# Editing a minibinder for a bacterial luciferase domain-containing protein

The starting design is a helical minibinder of 72 residues. Its second and third helices lie against the strands and loops of the target, a bacterial luciferase domain-containing protein.

Target sequence: MNVTSPATSVLDEVRMWPGVSTQPTPRGSTAIVFEGHELGHVHADRGTLDLPLSDDRRAKVLAAARAKAWFENWVTQRLSNDGDAEDGIALLRESYDELRAGRDR

Starting design: MEETKREVRRRRRLVRRLLKRYAKKYPNLVSREVFRNLEEEYENAKTQEELDDVKFWLDELAYYTAKRIAER

Predicted structure:
């Protein structure tokens, strides 16, 4: 049924969000950008999503095992199935909504 | 097969050396938790592909750490 990889599903979804674009990175990932802010990046060939989080969100995400610790304030999440893609989209949506709320204040 | 098992053992030794090297090289820039996660992935890896994934993450870590050092 799903001929689209979980990583591709994440990218297809976020590309529809107003103001979001994607662009390649030097490491071969696809960065997800909103108004000059990187929401995260996807390694489609490896099936992972890496994204920066605020300290408060990072602590909650790690405690809930929604992702694993990565470099600095980043977390990393495997995208092995459709459920993982939904979880990754939710993480990215939370970041997107935070940036939009800050802009509107 | 026998060759495949030898290839996996060789790759496992390589990745272990890299993991130990990077843990010593970046002890103050990369958290203990990140290395613990990578070590867990290493211990759970059974195939050459899984070991290559661990190596990929070590190379990513080295890249971002080097970039951070250059930005100081």
């Amino acid at each position: 049924m799903n001929v689209t990889s979980p990583a591709t599903s994440v990218l297809d979804e976020v590309r529809m969000w107003p103001g979001v674009s994607t662009q390649p990175t030097p490491r071969g990932s696809t960065a997800i950008v909103f108004e000059g802010h990187e929401l995260g990046h996807v390694h489609a060939d490896r099936g992972t999503l890496d994204l920066p989080l605020s300290d408060d969100r990072r602590a909650k995400v790690l405690a809930a095992a929604r992702a694993k610790a990565w470099f600095e304030n980043w977390v990393t999440q495997r995208l092995s199935n459709d459920g993982d893609a939904e979880d990754g989209i939710a993480l990215l949506r939370e970041s997107y909504d935070e940036l939009r709320a800050g802009r509107d204040r | 097969m026998e060759e495949t098992k030898r290839e996996v053992r060789r790759r496992r030794r390589l990745v272990r050396r890299l993991l130990k090297r990077y843990a010593k090289k970046y002890p103050n820039l990369v958290s203990r938790e990140v290395f613990r996660n990578l070590e867990e992935e290493y211990e759970n890896a059974k195939t050459q592909e899984e070991l290559d994934d661990v190596k990929f993450w070590l190379d990513e870590l080295a890249y971002y750490t080097a970039k951070r050092i250059a930005e100081r």

Binder Val34, Trp57, Leu61 and Tyr64 cover a patch formed by target Trp70 and Phe71. Salt bridges join binder Glu41 to target Lys68 and Arg78, and binder Asp53, Glu60 and Arg68 to target Arg46, Arg27 and Glu72, respectively.

All structures and outcomes here are computed predictions, with no experimental backing. Each design is made from, and compared with, the best so far, called the reference.

## 1. D53Y, F56Q, R68H

Is this variant predicted to bind better than the reference, worse, or the same?

Result: Far worse. No reliable placement emerges, so the new contacts are unknown. The replaced residues supply salt bridges to target Arg46 and Glu72 and packing against His43 and Phe71, but no single edit can be blamed.

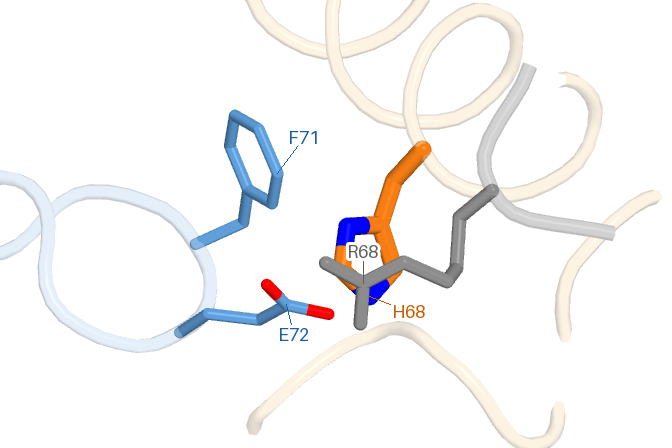
R68H near target Phe71 and Glu72, with the old side chain gray, the new one orange and target residues blue. In every panel, a dashed line is a polar contact in that particular model; a bond that most other predictions lack is treated as absent in the text.

## 2. D52E

Is D52E expected to keep, gain or lose binding?

Result: Likely to keep it, and the reference stays. Either acid only grazes target Arg46, so the extra length probably matters little.

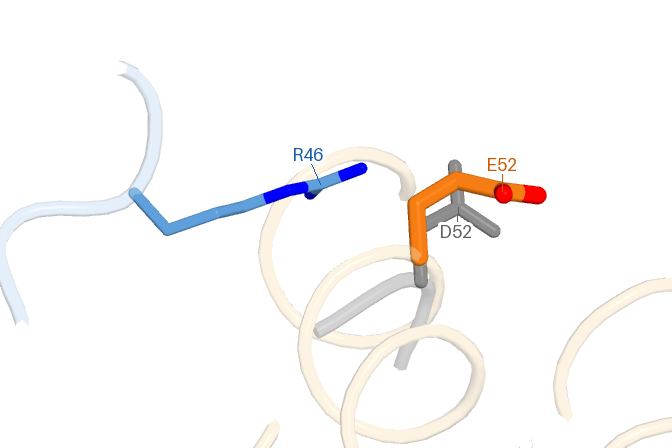
D52E beside target Arg46.

## 3. N37M

N37M would impair recognition of the target: true?

Result: True, as predicted. Methionine keeps the contact with target Lys68 and adds Trp70, and further contacts appear elsewhere. These gains do not explain the decline.

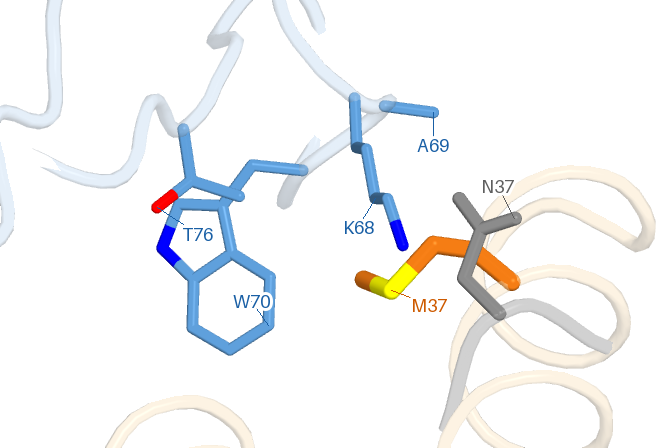
N37M with target Lys68, Ala69, Trp70 and Thr76.

## 4. R68N

Is the R68N variant a tighter or looser binder than the reference?

Result: Predicted to be looser. Short, neutral asparagine trades the salt bridge to target Glu72 for a hydrogen bond and no longer reaches Phe71, suggesting that charge and reach matter. Binder Glu41 also loses its bridge to target Arg78.

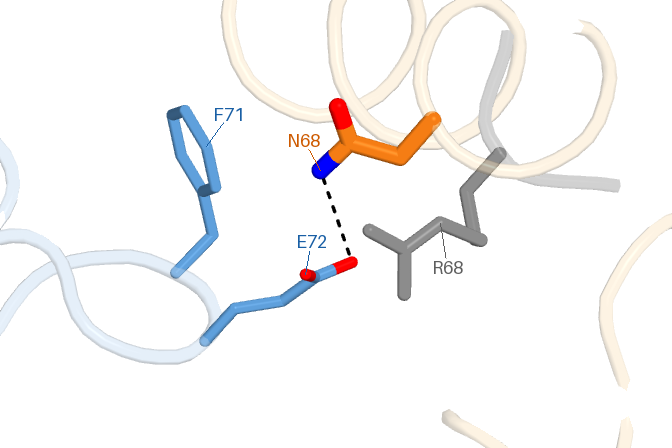
R68N beside target Phe71 and Glu72.

## 5. E41R

Does E41R sacrifice binding strength?

Result: Yes, predicted strength falls. Glutamate pairs with target Lys68 and Arg78, whereas arginine finds no lasting partner, probably because it shares their positive charge.

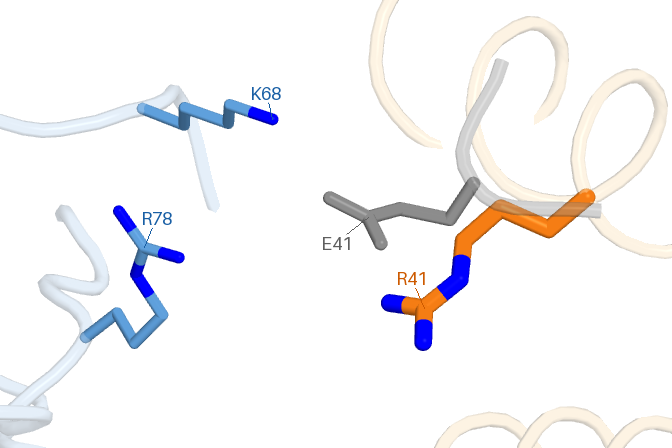
E41R with target Lys68 and Arg78.

## 6. W57R

True or false: would W57R outperform the reference?

Result: True, it is predicted to bind better and becomes the reference. Tryptophan rests against target His43, Thr48 and Trp70. Arginine keeps the Trp70 contact, forms a salt bridge with target Asp50 and hydrogen-bonds to Thr76. A long stem with a charged tip seems to suit this partly polar site, despite lost bridges elsewhere to target Lys68 and Arg27.

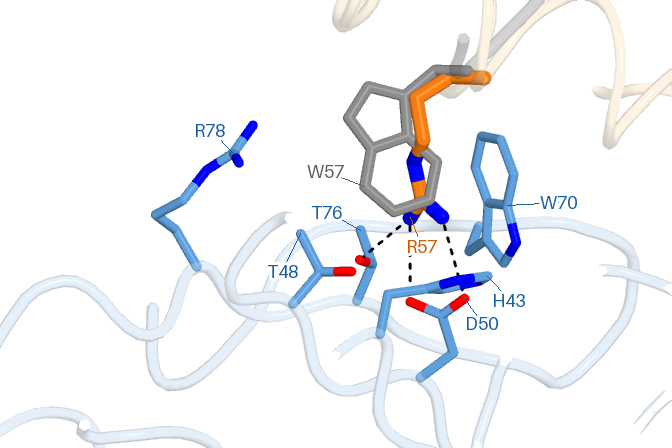
W57R among target His43, Thr48, Asp50, Trp70 and Thr76.

## 7. L29E, F56E, Y64I

Does this combination bind better, worse or the same?

Result: Worse, by prediction. Binder Glu56 gives up the ring's packing on target His43 and Arg46. It takes over the Arg46 salt bridge from binder Asp53 but approaches target Asp45, which may repel it. The other edited positions keep similar contacts with target Phe71, though they could share the blame.

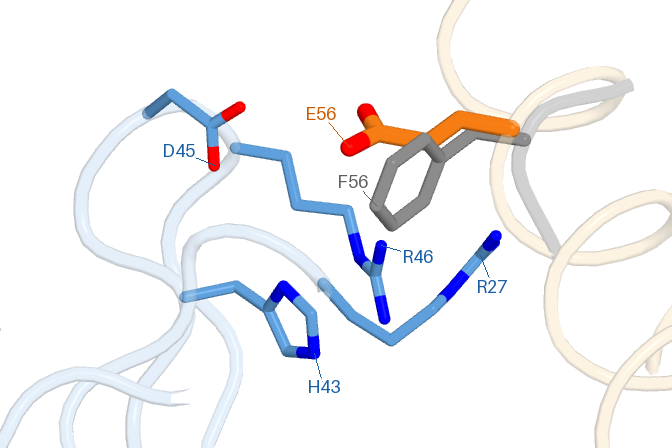
F56E near target His43, Asp45 and Arg46.

## 8. D53N, F56R

Should we expect this pair to keep, gain or lose binding?

Result: Likely to lose a great deal. Binder Asn53 touches target Arg46 without the former salt bridge, while binder Arg56 and Arg57 put positive charge beside it. Repulsion plausibly replaces attraction.

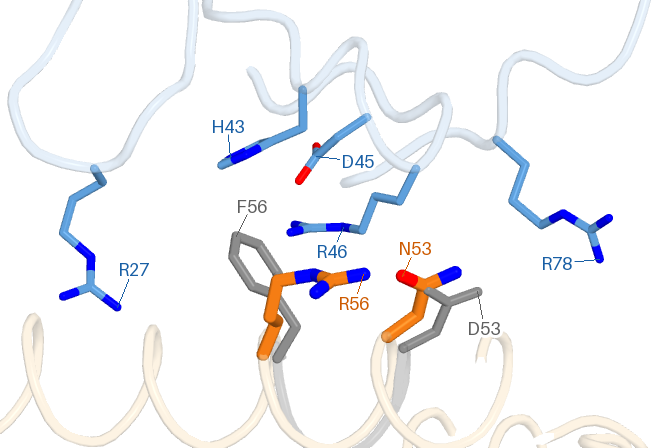
F56R and D53N near target His43, Asp45 and Arg46.

## 9. V30I, F56R, Y64F

These edits would impair recognition: true?

Result: True, predicted recognition suffers greatly. Binder Arg56 again faces the like charge of target Arg46, a plausible cause. Binder Ile30 also loses valine's contact with target Phe71, although binder Phe64 still packs there.

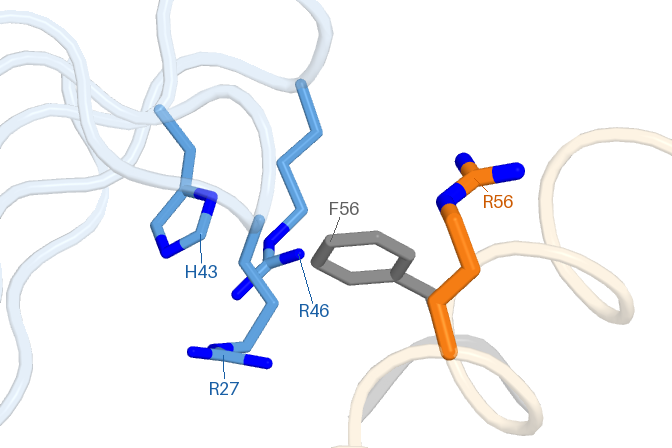
F56R with target Arg27, His43 and Arg46.

## 10. E7R, N37Y, R57W

Is this variant tighter or looser than the reference?

Result: Predicted to be far looser. Restoring tryptophan removes the links to target Asp50 and Thr76, a likely cost given design 6. Binder Tyr37 leans on target Lys68, and binder position 7 stays out of contact.

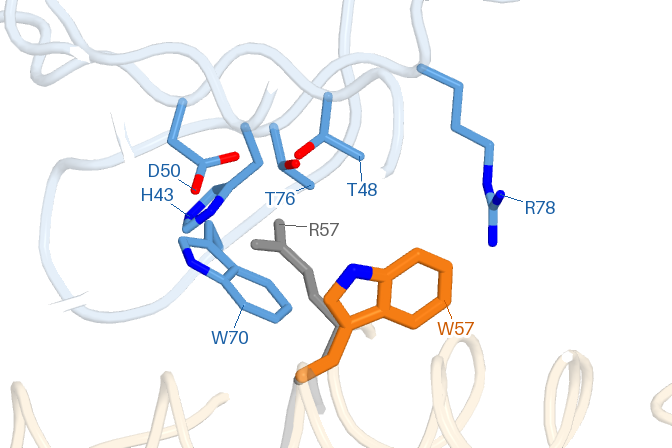
R57W among target Asp50, Trp70, Thr76 and Arg78.

## 11. R57Y, D59L

Does this pair sacrifice binding strength?

Result: Yes, predicted strength drops sharply, and the binder's placement becomes uncertain. Tyrosine cannot reproduce arginine's salt bridge to target Asp50. Binder Asp59 only brushes target Arg27, but its replacement may also contribute.

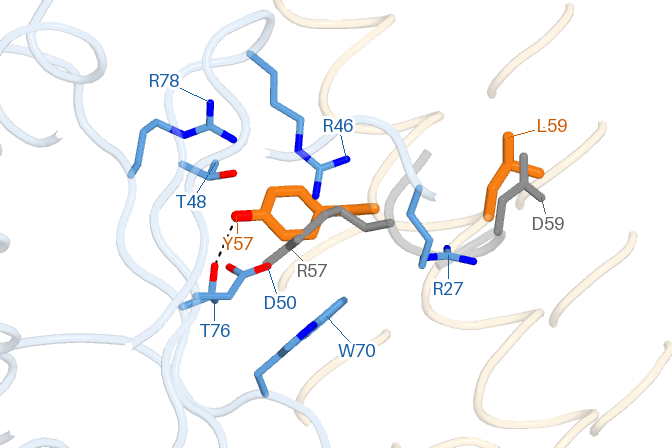
R57Y and D59L with target Arg27, Asp50, Trp70 and Thr76.

## 12. L38N, E60P

True or false: would this variant outperform the reference?

Result: False, it is predicted to fall far short, with no dependable model of the complex. In the reference, both positions touch target Trp70, and binder Glu60 hydrogen-bonds to target His43. Asparagine may weaken the nonpolar packing, and proline may disrupt the third helix.

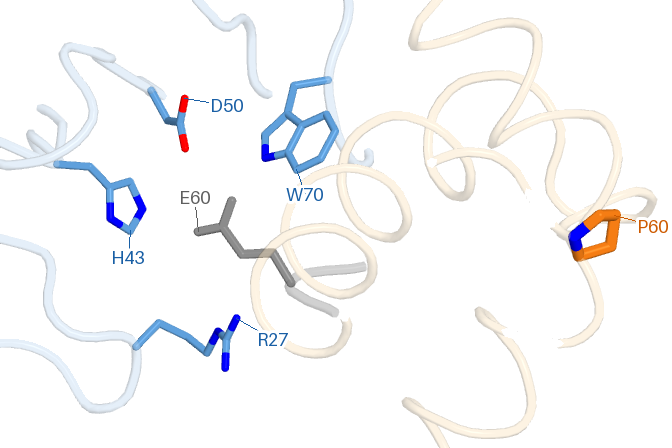
E60P, overlaid on the earlier design's pose, with target His43, Asp50 and Trp70.

## 13. R57L, Y63K

Is binding better, worse or the same with this pair?

Result: Far worse in the prediction, which settles on no trustworthy arrangement. Leucine cannot make arginine's polar links to target Asp50 and Thr76, and Y63K removes a ring that rests on target Arg27. Either could matter.

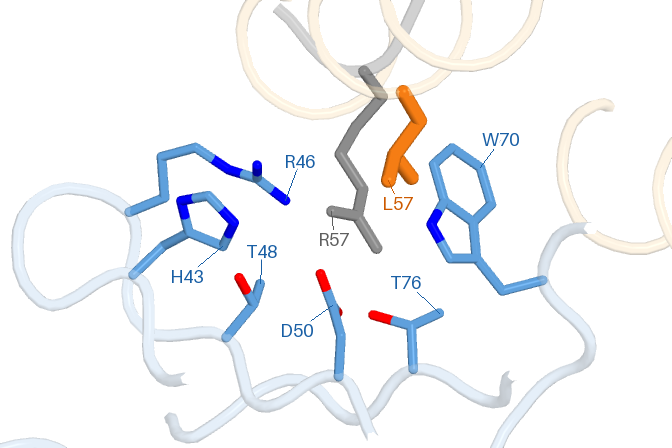
R57L near target Asp50, Trp70 and Thr76.

## 14. L29I, Y64L, T65I

Is this trio expected to keep, gain or lose binding?

Result: Likely to gain, and it becomes the reference. Binder Leu64 reaches target Trp70 as well as Phe71. Binder Ile29 closes in on Phe71 while Ile65 eases away, and binder Asn37 gains a hydrogen bond to the backbone of target Ala69. A better nonpolar fit is plausible, with the credit undivided.

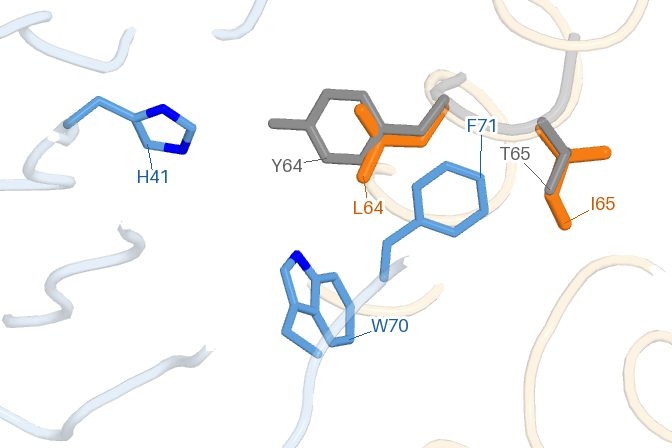
Y64L and T65I beside target His41, Trp70 and Phe71.

## 15. F56Y, R68K

These edits would impair recognition: true?

Result: Not true; predicted recognition holds steady, and the reference stays. Binder Tyr56 preserves ring packing on target His43 and Arg46, adding a hydrogen bond to His43. The new lysine keeps the bridge to target Glu72. Both apparently conserve the useful chemistry.

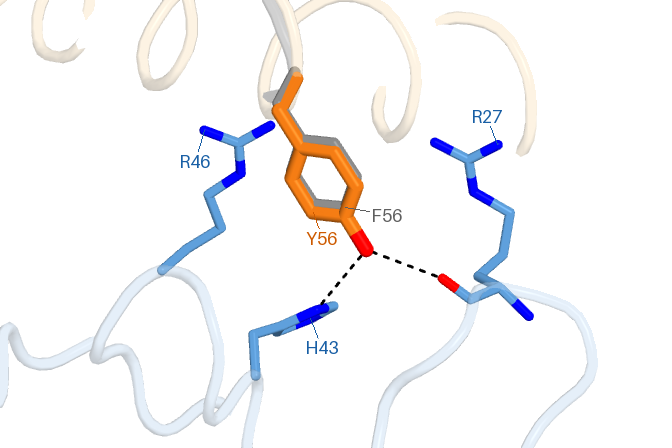
F56Y with target Arg27, His43 and Arg46.

## 16. P27A, N37Y

Does this pair make a tighter or looser binder?

Result: Predicted to be tighter, and it becomes the reference. Binder Tyr37 gives up the hydrogen bond to target Ala69 but spreads across Lys68, Trp70 and Thr76. Its broad ring may fit better than methionine does in design 3. Binder position 27 makes no lasting contact either way, yet removing proline could alter its loop, so neither edit earns sole credit.

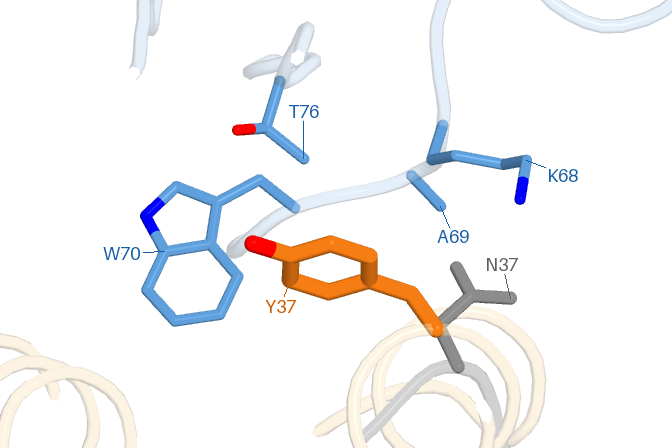
N37Y among target Lys68, Ala69, Trp70 and Thr76.

## 17. E41A, D52E, E60A

Do these edits sacrifice binding strength?

Result: Yes, predicted strength declines. The alanines remove binder Glu41's bridge to target Arg78 and binder Glu60's hydrogen bond to target His43. These losses are likelier causes than D52E, which is neutral alone in design 2.

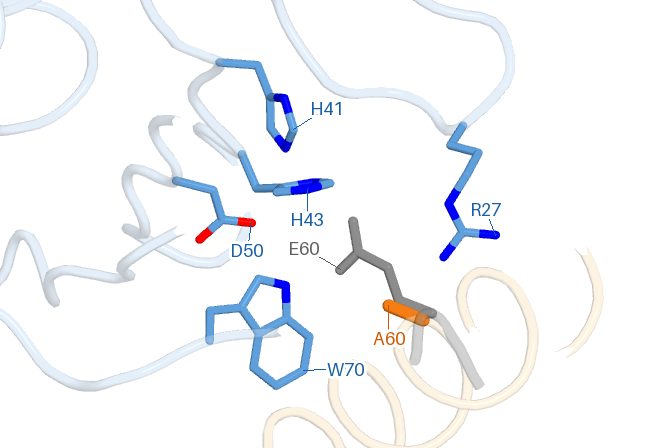
E60A near target Arg27, His43, Asp50 and Trp70.

## 18. E33K, D53S, E60L

True or false: would this variant outperform the reference?

Result: False, it is predicted to do far worse. None of the new side chains holds a target contact. Losing the links to target Arg46 and His43 probably matters more than losing binder Glu33's faint touch on target Ala69.

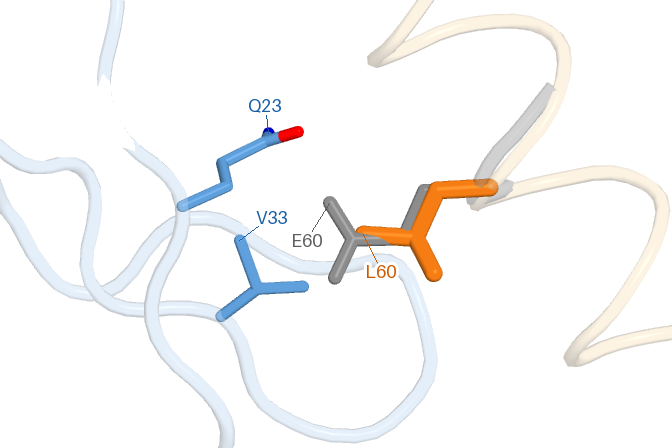
E60L, with the old binder overlaid on the new pose, shown with target Gln23 and Val33.

## What does this target want from a binder?

Design 16 is the best overall and is predicted to bind far better than the start. It carries P27A, L29I, N37Y, W57R, Y64L and T65I.

Final design: MEETKREVRRRRRLVRRLLKRYAKKYANIVSREVFRYLEEEYENAKTQEELDDVKFRLDELAYLIAKRIAER

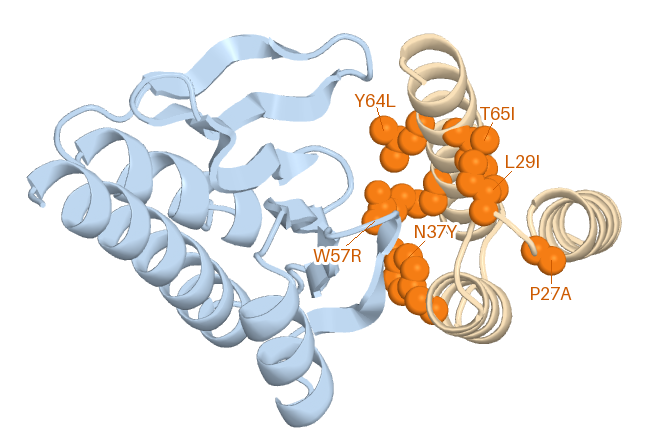
The final complex, with the target pale blue, the binder pale orange and side chains that differ from the start as orange spheres.

The predictions favor nonpolar cover over target Trp70 and Phe71, supplied by binder Val30, Val34, Leu38, Leu61, Leu64 and Ile65, with the ring of Tyr37 alongside. They favor arginine at binder position 57, reaching target Asp50 and Thr76, the only gain traced to a single edit.

Around this core, they favor complementary charges: acids at binder positions 41 and 53 for target Arg78 and Arg46, and arginine or lysine at binder position 68 for target Glu72. They also favor keeping binder Glu60 for target His43, and aromatic rings at binder positions 56 and 63 against target Arg46 and Arg27, though much of this evidence comes from combined edits.

The changes they disfavor include positive charge at binder position 41, either charge at 56, methionine at 37, hydrophobic replacements at 57, and alanine, leucine or proline at 60.